Client: What is the target?

Consultant: Copper resistance protein B from Campylobacterales, or possibly one domain of it.

Client: The target sequence is MKKLLTILLAAGSLMASGAGDPLRATLLMDRLEVQSSDGNPLVWDTSGYIGKDYDKLYFYSEGSRTSDESESENELLYSRAVTPFWDLQAGVEYDRAGSLNRTWGVVALQGLAPYFIDTRARLKIGNGAVGANFDFEYEALITQRLILTPRVEIEAYSKEVPQLHKGGGISSAAVGLRLRYEIRREFAPYIGVTYSNSFGKTASKYGGTEDTAFVGGVRFWF

The starting minibinder is MSYLERVIAIGLRRYRRYNERFPGRPDPSDEEIFRVARRIVARGYPLAQAAKYLFRYLLFGEYDD

Predicted structure:
């Protein structure tokens, strides 16, 4: 049961004010969507934090669920602003794929790359394997409320990770294009299209997963 | 540099680069920038999103709600 999300939602409603460096907390549901793929998976991508301007405790959860299957990646990281554009993060990640699971130590960079591309790069290390994930997103502002968001995600592993059905090498990639309408800054329905594929030994051993899907969902903050 | 200052630096830099390619907008006053940026930061957005909201304010103004 996901009682942690309820606690984070309550913490995200606290508004701190004060001189200098006040304590803040928030929760972002960046994506909560259904995809047209087989099984019509519910996909989520959540982040939240509590902390001050330079030092924060971050939570991340990303995953998918159908009636038959579920998977998720869940992270708890210390995050430190090391430049005006970048945070360096370190902590732990817990991955689930059905009844299987894997725990990793994590180091990540989150920030704004050249050309103002939102970027997160993470390395995860555990049980003799290294995983890498790269996430890139750009917000094209069509109007005050209408935002077009291309996104690219790439995942790779140093060797096979059977607990997650991942092969060594580049494992998967996804590109997406989402158009959101901000009814409020904190609430925006969206539609979009996404393309994903598996590569290398992930594809050959665990089955190719090329998929093009339409998506519909909501993005919101607390 | 504080979180507020990081938000301003990123958002204002993006706005000024936009104006170099598509001129015709004045720079807003420092007081207006800080007032709006404080409001955005108080909502607790992640840095990238906070900076983009400041950029969107500078480009389009406030929402009509």
């Amino acid at each position: 049961m996901k009682k942690l999300l309820t606690i984070l939602l309550a913490a995200g409603s606290l508004m701190a004010s004060g001189a200098g460096d006040p304590l803040r907390a928030t929760l972002l549901m960046d994506r909560l969507e259904v995809q047209s793929s087989d099984g019509n998976p519910l996909v989520w991508d959540t982040s939240g934090y509590i902390g001050k301007d330079y030092d924060k405790l971050y939570f991340y959860s990303e995953g998918s669920r159908t009636s038959d299957e579920s998977e998720s990646e869940n992270e708890l990281l210390y995050s430190r602003a090391v430049t005006p554009f970048w945070d360096l993060q370190a902590g732990v990640e817990y991955d689930r794929a059905g009844s299987l699971n894997r725990t990793w130590g994590v180091v990540a960079l989150q920030g704004l790359a050249p050309y103002f591309i939102d970027t997160r790069a993470r390395l995860k290390i555990g049980n003799g394997a290294v995983g890498a994930n790269f996430d890139f997103e750009y917000e094209a502002l069509i109007t005050q409320r209408l935002i077009l968001t291309p996104r690219v995600e790439i995942e790779a592993y140093s060797k096979e990770v059977p607990q997650l059905h991942k092969g060594g090498g580049i494992s998967s990639a996804a590109v997406g294009l989402r158009l959101r309408y901000e009814i409020r800054r904190e609430f925006a329905p969206y539609i979009g299209v996404t393309y994903s594929n598996s590569f290398g030994k992930t594809a050959s051993k665990y089955g190719g997963t090329e998929d093009t899907a339409f998506v519909g969902g909501v993005r919101f903050w607390f | 540099m504080s979180y507020l200052e990081r938000v301003i630096a990123i958002g204002l830099r993006r706005y000024r680069r936009y104006n170099e390619r598509f001129p015709g907008r004045p720079d807003p006053s420092d007081e207006e920038i800080f007032r709006v940026a404080r409001r955005i930061v108080a909502r607790g957005y992640p840095l990238a999103q906070a900076a983009k909201y400041l950029f969107r304010y500078l480009l389009f103004g406030e929402y009509d709600d």

Where does it sit?

Consultant: Across the target's strands and adjoining loops, where greasy residues such as Phe85, Phe116, Leu141 and Trp221 mix with charged ones such as Glu139, Glu182 and Arg185. The structures are modeled, not measured, so every binding effect here is a prediction.

Client: Assume the binder has asparagine in place of Tyr53. Is binding predicted to drop?

Consultant: Yes, it is predicted to drop. Tyr53, in the third helix, lies against the target's Arg185 and hydrogen-bonds to its backbone. The candidate has no reliable placement, perhaps because asparagine is too short and lacks the ring. The starting design remains the incumbent, our best so far.

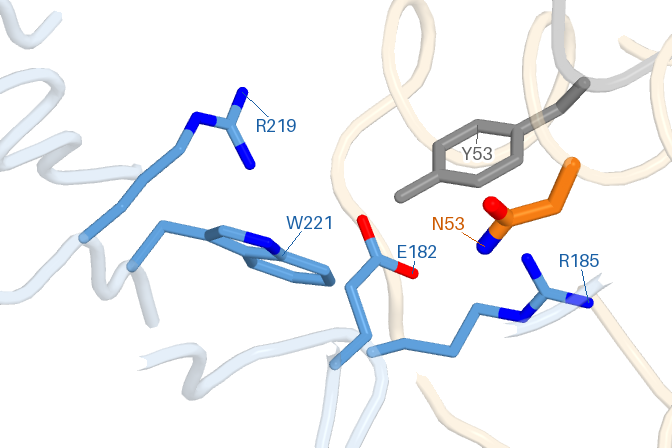
Asparagine in place of Tyr53 near the target's Arg185 and Trp221, with the old side chain gray, the new one orange and target residues blue. Here and below, any dashes link polar atoms that lie close in one sampled model; the text goes by what most predictions agree on, which may be fewer bonds.

Client: Weaker or stronger: alanine in place of both Gly44 and Tyr45?

Consultant: Weaker, by prediction. In this binder loop, Gly44's backbone hydrogen-bonds to the target's Thr26 and Tyr49, while Tyr45 meets its Trp221 and Glu186. The candidate finds no convincing position. Lost glycine flexibility or the missing ring could be responsible.

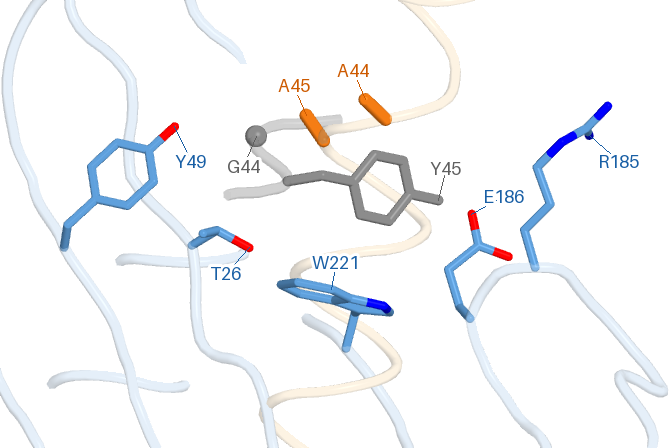
Alanines in place of Gly44 and Tyr45, overlaid on the earlier pose, near the target's Thr26, Tyr49 and Trp221.

Client: Do leucine in place of Arg6 and phenylalanine in place of Ile10 strengthen or weaken the complex?

Consultant: They are predicted to weaken it. In the first helix, Arg6 forms a salt bridge with the target's Asp87, and Ile10 nestles against its Phe85 and Leu112. The new arrangement is uncertain, but leucine cannot pair with an acid, and phenylalanine may be too bulky.

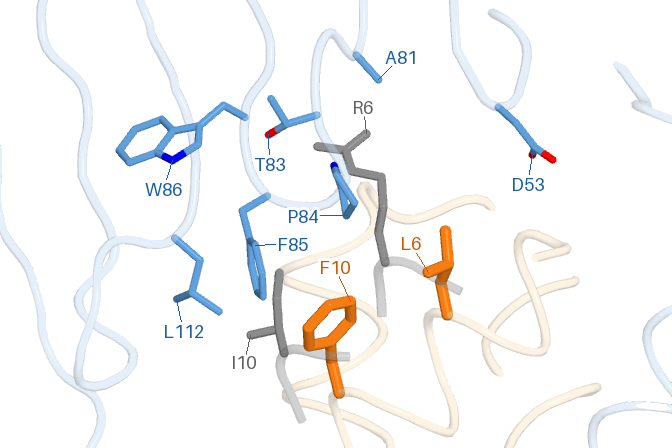
Leucine in place of Arg6 and phenylalanine in place of Ile10, near the target's Pro84, Phe85 and Leu112.

Client: Rate phenylalanine in place of Lys52.

Consultant: Highly beneficial, the predictions say. Lys52, in the third helix, forms salt bridges with the target's Asp118 and Glu139. Phenylalanine gives those up, stays against Glu139 and reaches the target's Leu141 and Ile147. Covering that greasy patch is probably worth more than the charge pairs. The binder's Arg14 also gains the target's Tyr138, though Arg6 loses its salt bridge. This becomes the incumbent.

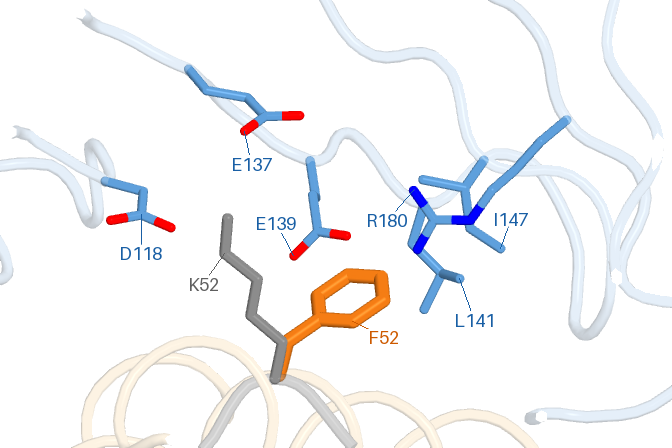
Phenylalanine in place of Lys52, with the target's Asp118, Glu139, Leu141 and Ile147.

Client: Briefly: glutamate in place of Tyr53, lysine in place of Tyr63, and binding?

Consultant: Predicted to be badly impaired. Glu53 pairs with the target's Arg185, but loses tyrosine's hydrogen bond to its Trp221 and approaches its like-charged Glu182. Tyr63, in the binder's tail, rests on the target's Gln144, Arg145 and Arg184 and hydrogen-bonds to Glu182; lysine keeps only Gln144. Either loss could matter.

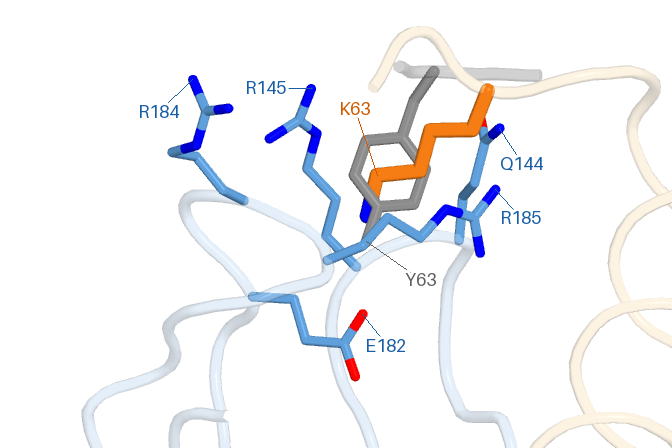
Lysine in place of Tyr63, with the target's Gln144, Arg145, Glu182 and Arg184.

Client: Assume glutamate in place of Ala48 and phenylalanine in place of Tyr63. Is binding predicted to drop?

Consultant: Yes, it is predicted to drop sharply. Ala48, in the third helix, touches the target's Leu112 and Asp118. Phenylalanine lacks the hydroxyl that Tyr63 offers the target's Glu182. With no dependable pose and both replacements made together, the cause stays open.

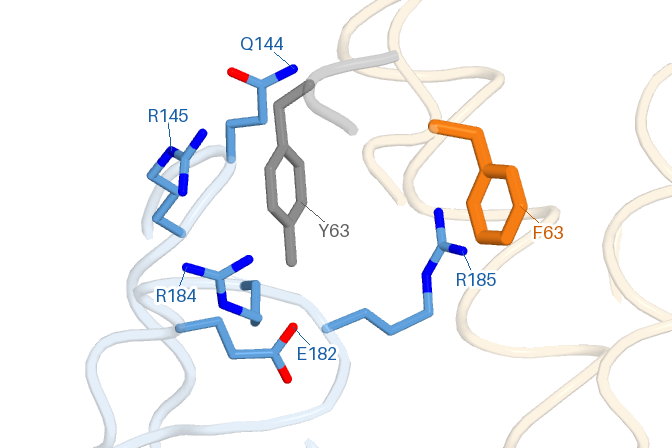
Phenylalanine in place of Tyr63, overlaid on the earlier pose, near the target's Arg145, Glu182 and Arg184.

Client: Weaker or stronger: isoleucine in place of Glu62 with lysine in place of Asp64?

Consultant: Much weaker, as modeled. These tail residues only graze the target's Gln144 and Arg145, yet the candidate has no settled placement. Such faint contacts explain little, though removing acids and adding a positive charge may suit the target's arginine-rich loops poorly.

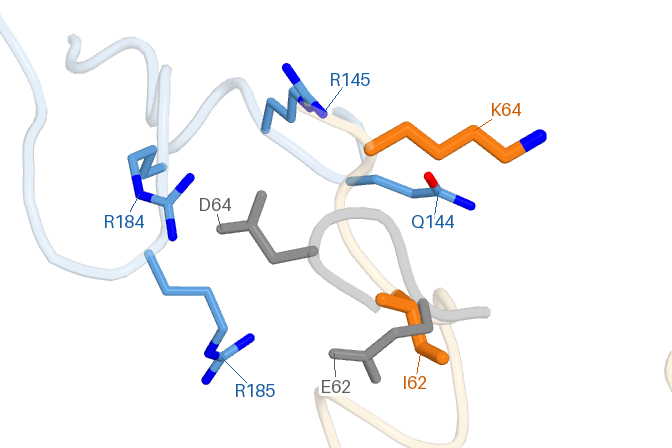
Isoleucine in place of Glu62 and lysine in place of Asp64, near the target's Gln144, Arg145 and Arg184.

Client: Do threonine in place of Ser2 and tyrosine in place of Phe52 strengthen or weaken the complex?

Consultant: They are expected to weaken it greatly. Ser2, near the binder's start, just brushes the target's Tyr54, whereas Phe52 sits against its Leu141 and Ile147. No trustworthy pose emerges. A hydroxyl on that greasy patch is a plausible cost, but threonine cannot be cleared.

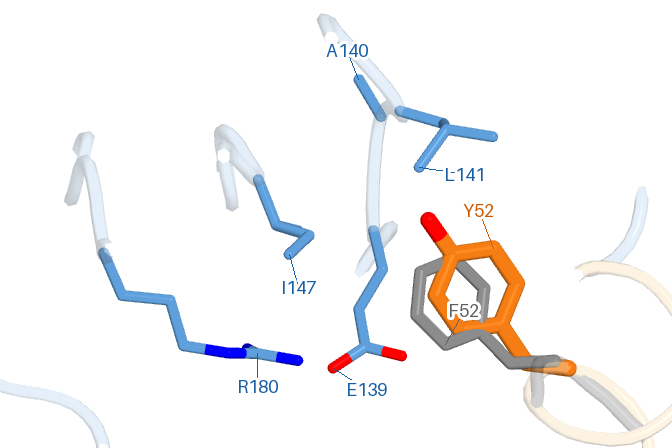
Tyrosine in place of Phe52, near the target's Glu139, Leu141 and Ile147.

Client: Rate glutamate in place of Tyr53 on its own.

Consultant: Harmful, by prediction. It makes a salt bridge with the target's Arg185, but tyrosine's packing there and its hydrogen bond to the target's Trp221 disappear. The binder's Pro46 also leaves Trp221. Together with the asparagine result, this suggests the position needs a large ring more than a charge partner.

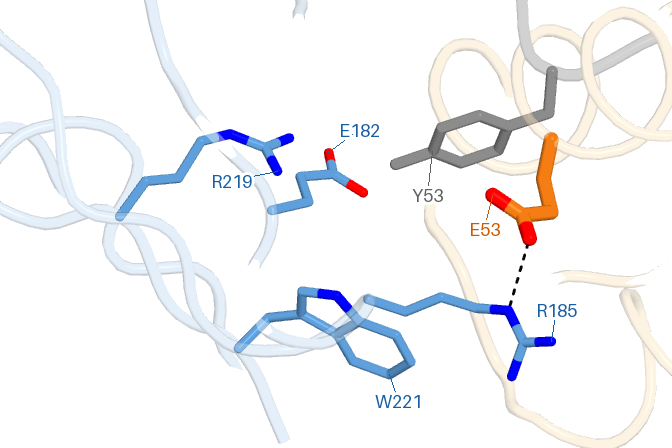
Glutamate in place of Tyr53, with the target's Glu182, Arg185 and Trp221.

Client: Briefly: lysine in place of Arg56, leucine in place of Tyr63, and binding?

Consultant: Impaired, in the models. In the third helix, lysine preserves Arg56's contact with the target's Leu141 and its salt bridge with Glu182. Leucine trades Tyr63's whole network for the target's Arg185, and the binder's Phe52 slips off Leu141. The tail change looks costlier, but it isn't isolated.

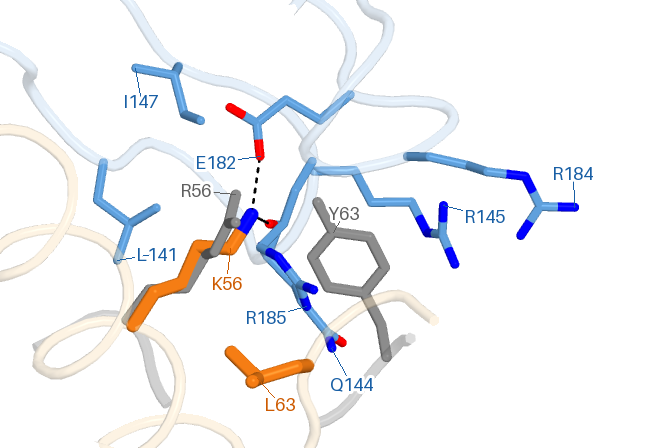
Lysine in place of Arg56 and leucine in place of Tyr63, with the target's Leu141, Glu182 and Arg185.

Client: Assume only histidine in place of Tyr63. Is binding predicted to drop?

Consultant: Yes, a steep drop is predicted. Histidine touches the target's Arg145 and Glu182, but loses the hydrogen bond and the contacts with its Gln144 and Arg184, and the binder shifts. Tyrosine's combination of ring, reach and hydroxyl seems to matter, which fits every candidate altered here.

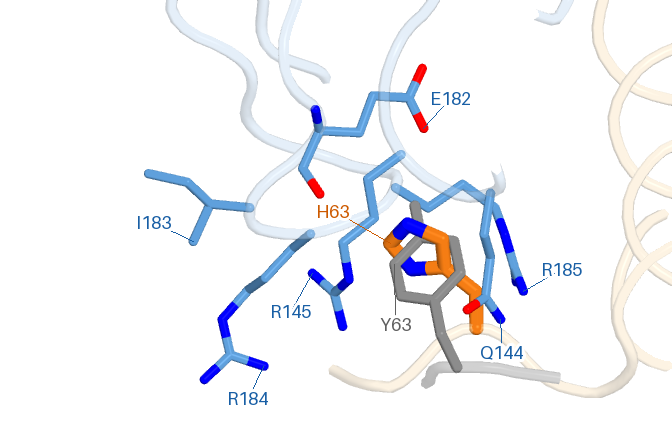
Histidine in place of Tyr63, with the target's Gln144, Arg145, Glu182 and Arg184.

Client: Weaker or stronger: arginine in place of Asp64?

Consultant: Weaker, according to the prediction. Aspartate skims the target's Arg145, while arginine makes no lasting contact. Repulsion from the target's nearby arginines is a reasonable guess, consistent with the earlier candidate carrying lysine here.

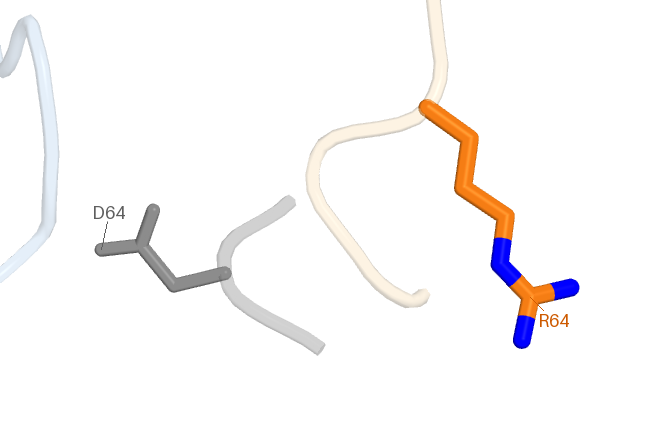
Arginine in place of Asp64, with the old binder overlaid on the new pose and no target residue close enough to draw.

Client: Do tyrosine in place of Phe55 and tryptophan in place of Asp64 strengthen or weaken the complex?

Consultant: Neither, as predicted binding stays about level. Either ring at 55, in the third helix, rests on the target's Leu141. Trp64 reaches the target's Arg185, while the binder's Tyr63 loses Arg145, so gains and losses may cancel. Position 64 apparently need not be acidic. The incumbent stays.

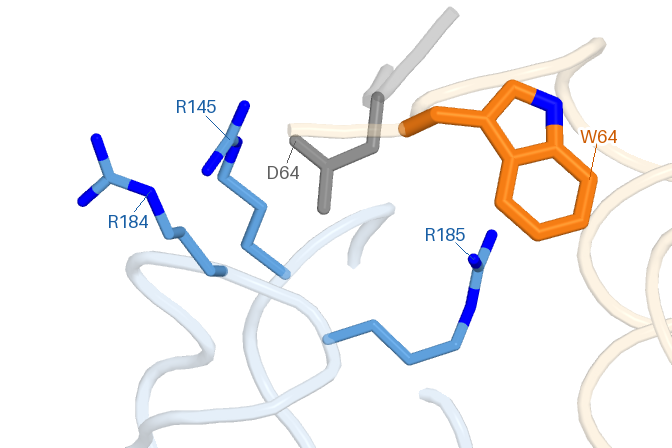
Tryptophan in place of Asp64, with the target's Arg145, Arg184 and Arg185.

Client: Rate methionine in place of Tyr3 with glutamate in place of Ala48.

Consultant: Beneficial, the models suggest. Met3, in the first helix, stays against the target's Asp53 and adds a backbone hydrogen bond to it. Glu48 touches the target's Leu112 and Asp118, as alanine does. The binder's Ser2 regains its backbone bond to the target's Tyr54, and Arg6 its salt bridge with Asp87. A better-seated first helix may help, though neither replacement can take sole credit. Glu48's tolerance here also points toward Phe63 as the problem in their earlier pairing. This is the new incumbent.

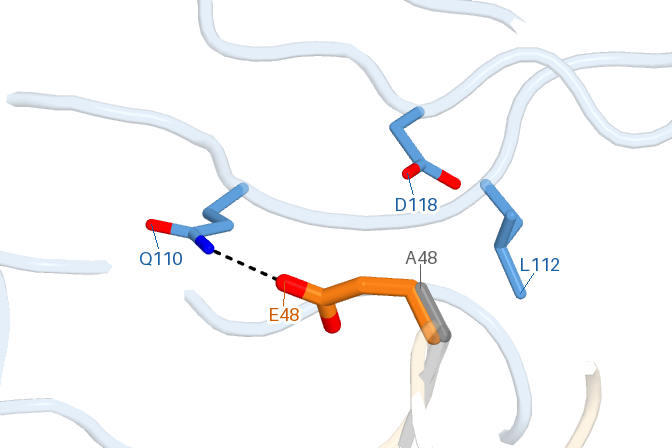
Glutamate in place of Ala48, with the target's Gln110, Leu112 and Asp118.

Client: Briefly: histidine in place of Tyr45, and binding?

Consultant: A large impairment is predicted. Tyrosine spans the target's Arg185 and Trp221; histidine keeps only Trp221. The binder's Pro46 and Gln49 also leave Trp221, and Arg43 loses its salt bridge with the target's Glu186. The larger ring probably holds this whole loop in position.

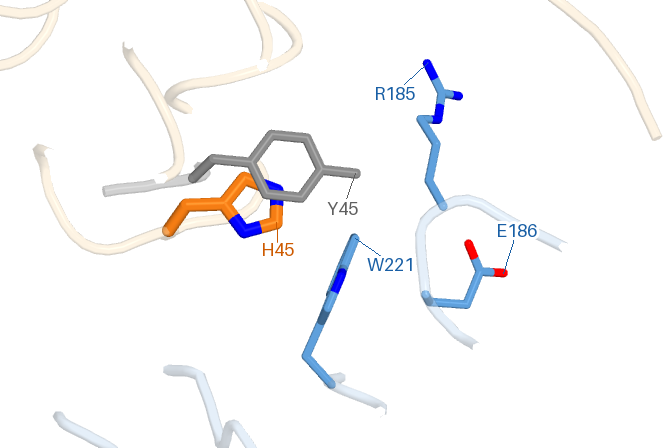
Histidine in place of Tyr45, with the target's Arg185, Glu186 and Trp221.

Client: Assume leucine in place of Arg13 and tyrosine in place of Phe60. Is binding predicted to drop?

Consultant: No, it is predicted to rise. Arg13, in the first helix, touches the target's Phe85 and Phe116; leucine keeps only Phe116. Tyr60, ending the third helix, meets the target's Leu141, Thr143 and Gln144, just as phenylalanine does. The contacts don't explain the gain, though leucine may suit an aromatic surface, and a hydroxyl a polar edge. Both replacements join the incumbent.

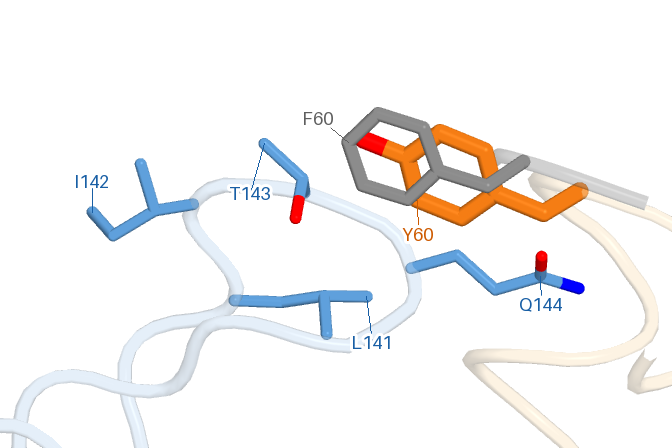
Tyrosine in place of Phe60, with the target's Leu141, Thr143 and Gln144.

Client: Weaker or stronger: isoleucine in place of Met1 with proline in place of Arg14?

Consultant: Far weaker, by prediction. Met1, at the binder's tip, touches the target's Pro84 and Tyr54. Arg14 lies against the target's Phe116 and hydrogen-bonds to its Tyr138 and the backbone of Glu139. The candidate has no credible placement. Proline cannot make those bonds and may break the first helix, although its effect isn't isolated.

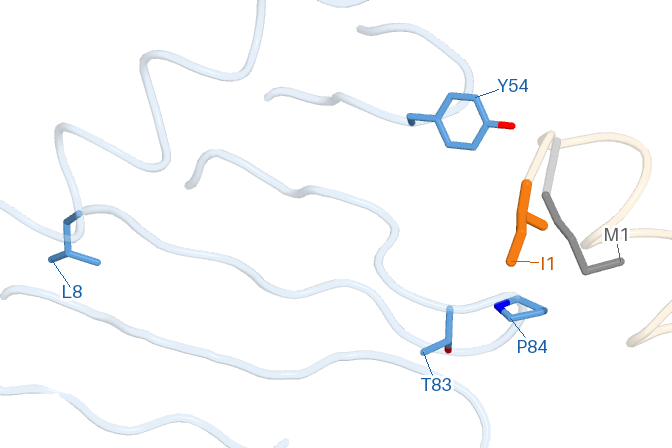
Isoleucine in place of Met1, near the target's Tyr54, Thr83 and Pro84.

Client: Which design comes out best overall?

Consultant: The incumbent carrying Met3, Leu13, Glu48, Phe52 and Tyr60. It is predicted to bind far better than the start, with a confidently modeled interface.

Its sequence is MSMLERVIAIGLLRYRRYNERFPGRPDPSDEEIFRVARRIVARGYPLEQAAFYLFRYLLYGEYDD

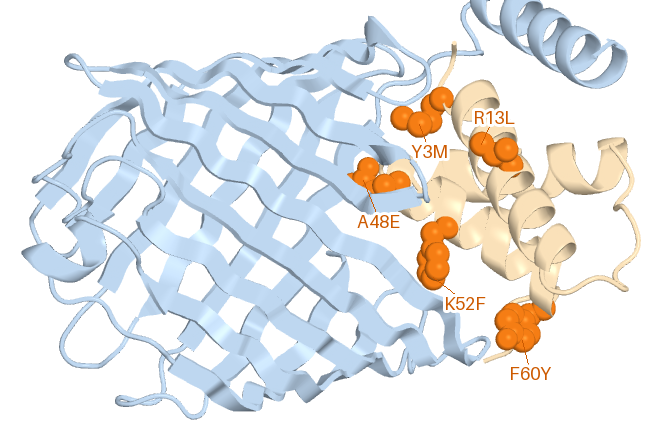
The whole final complex, with the target pale blue, the binder pale orange and side chains that differ from the start as orange spheres.

Client: So what does this target want from a binder?

Consultant: The predictions favor phenylalanine at binder position 52, covering the target's Leu141 and Ile147, with aromatic neighbors at 55 and 60. They favor tyrosines at 45 and 53, against the target's Arg185 and Trp221, and at 63, bonding to its Glu182. These have the clearest support, apart from 55 and 60, which change only in pairs.

Also from paired replacements, they favor a first helix with Ile10 and Leu13 on the target's aromatic patch, and arginines at 6 and 14 reaching its Asp87 and Tyr138. They argue against shrinking those tyrosines, trading ring packing for a salt bridge, or putting a positive charge at 64, and more tentatively against a hydroxyl at 52 or proline within the first helix.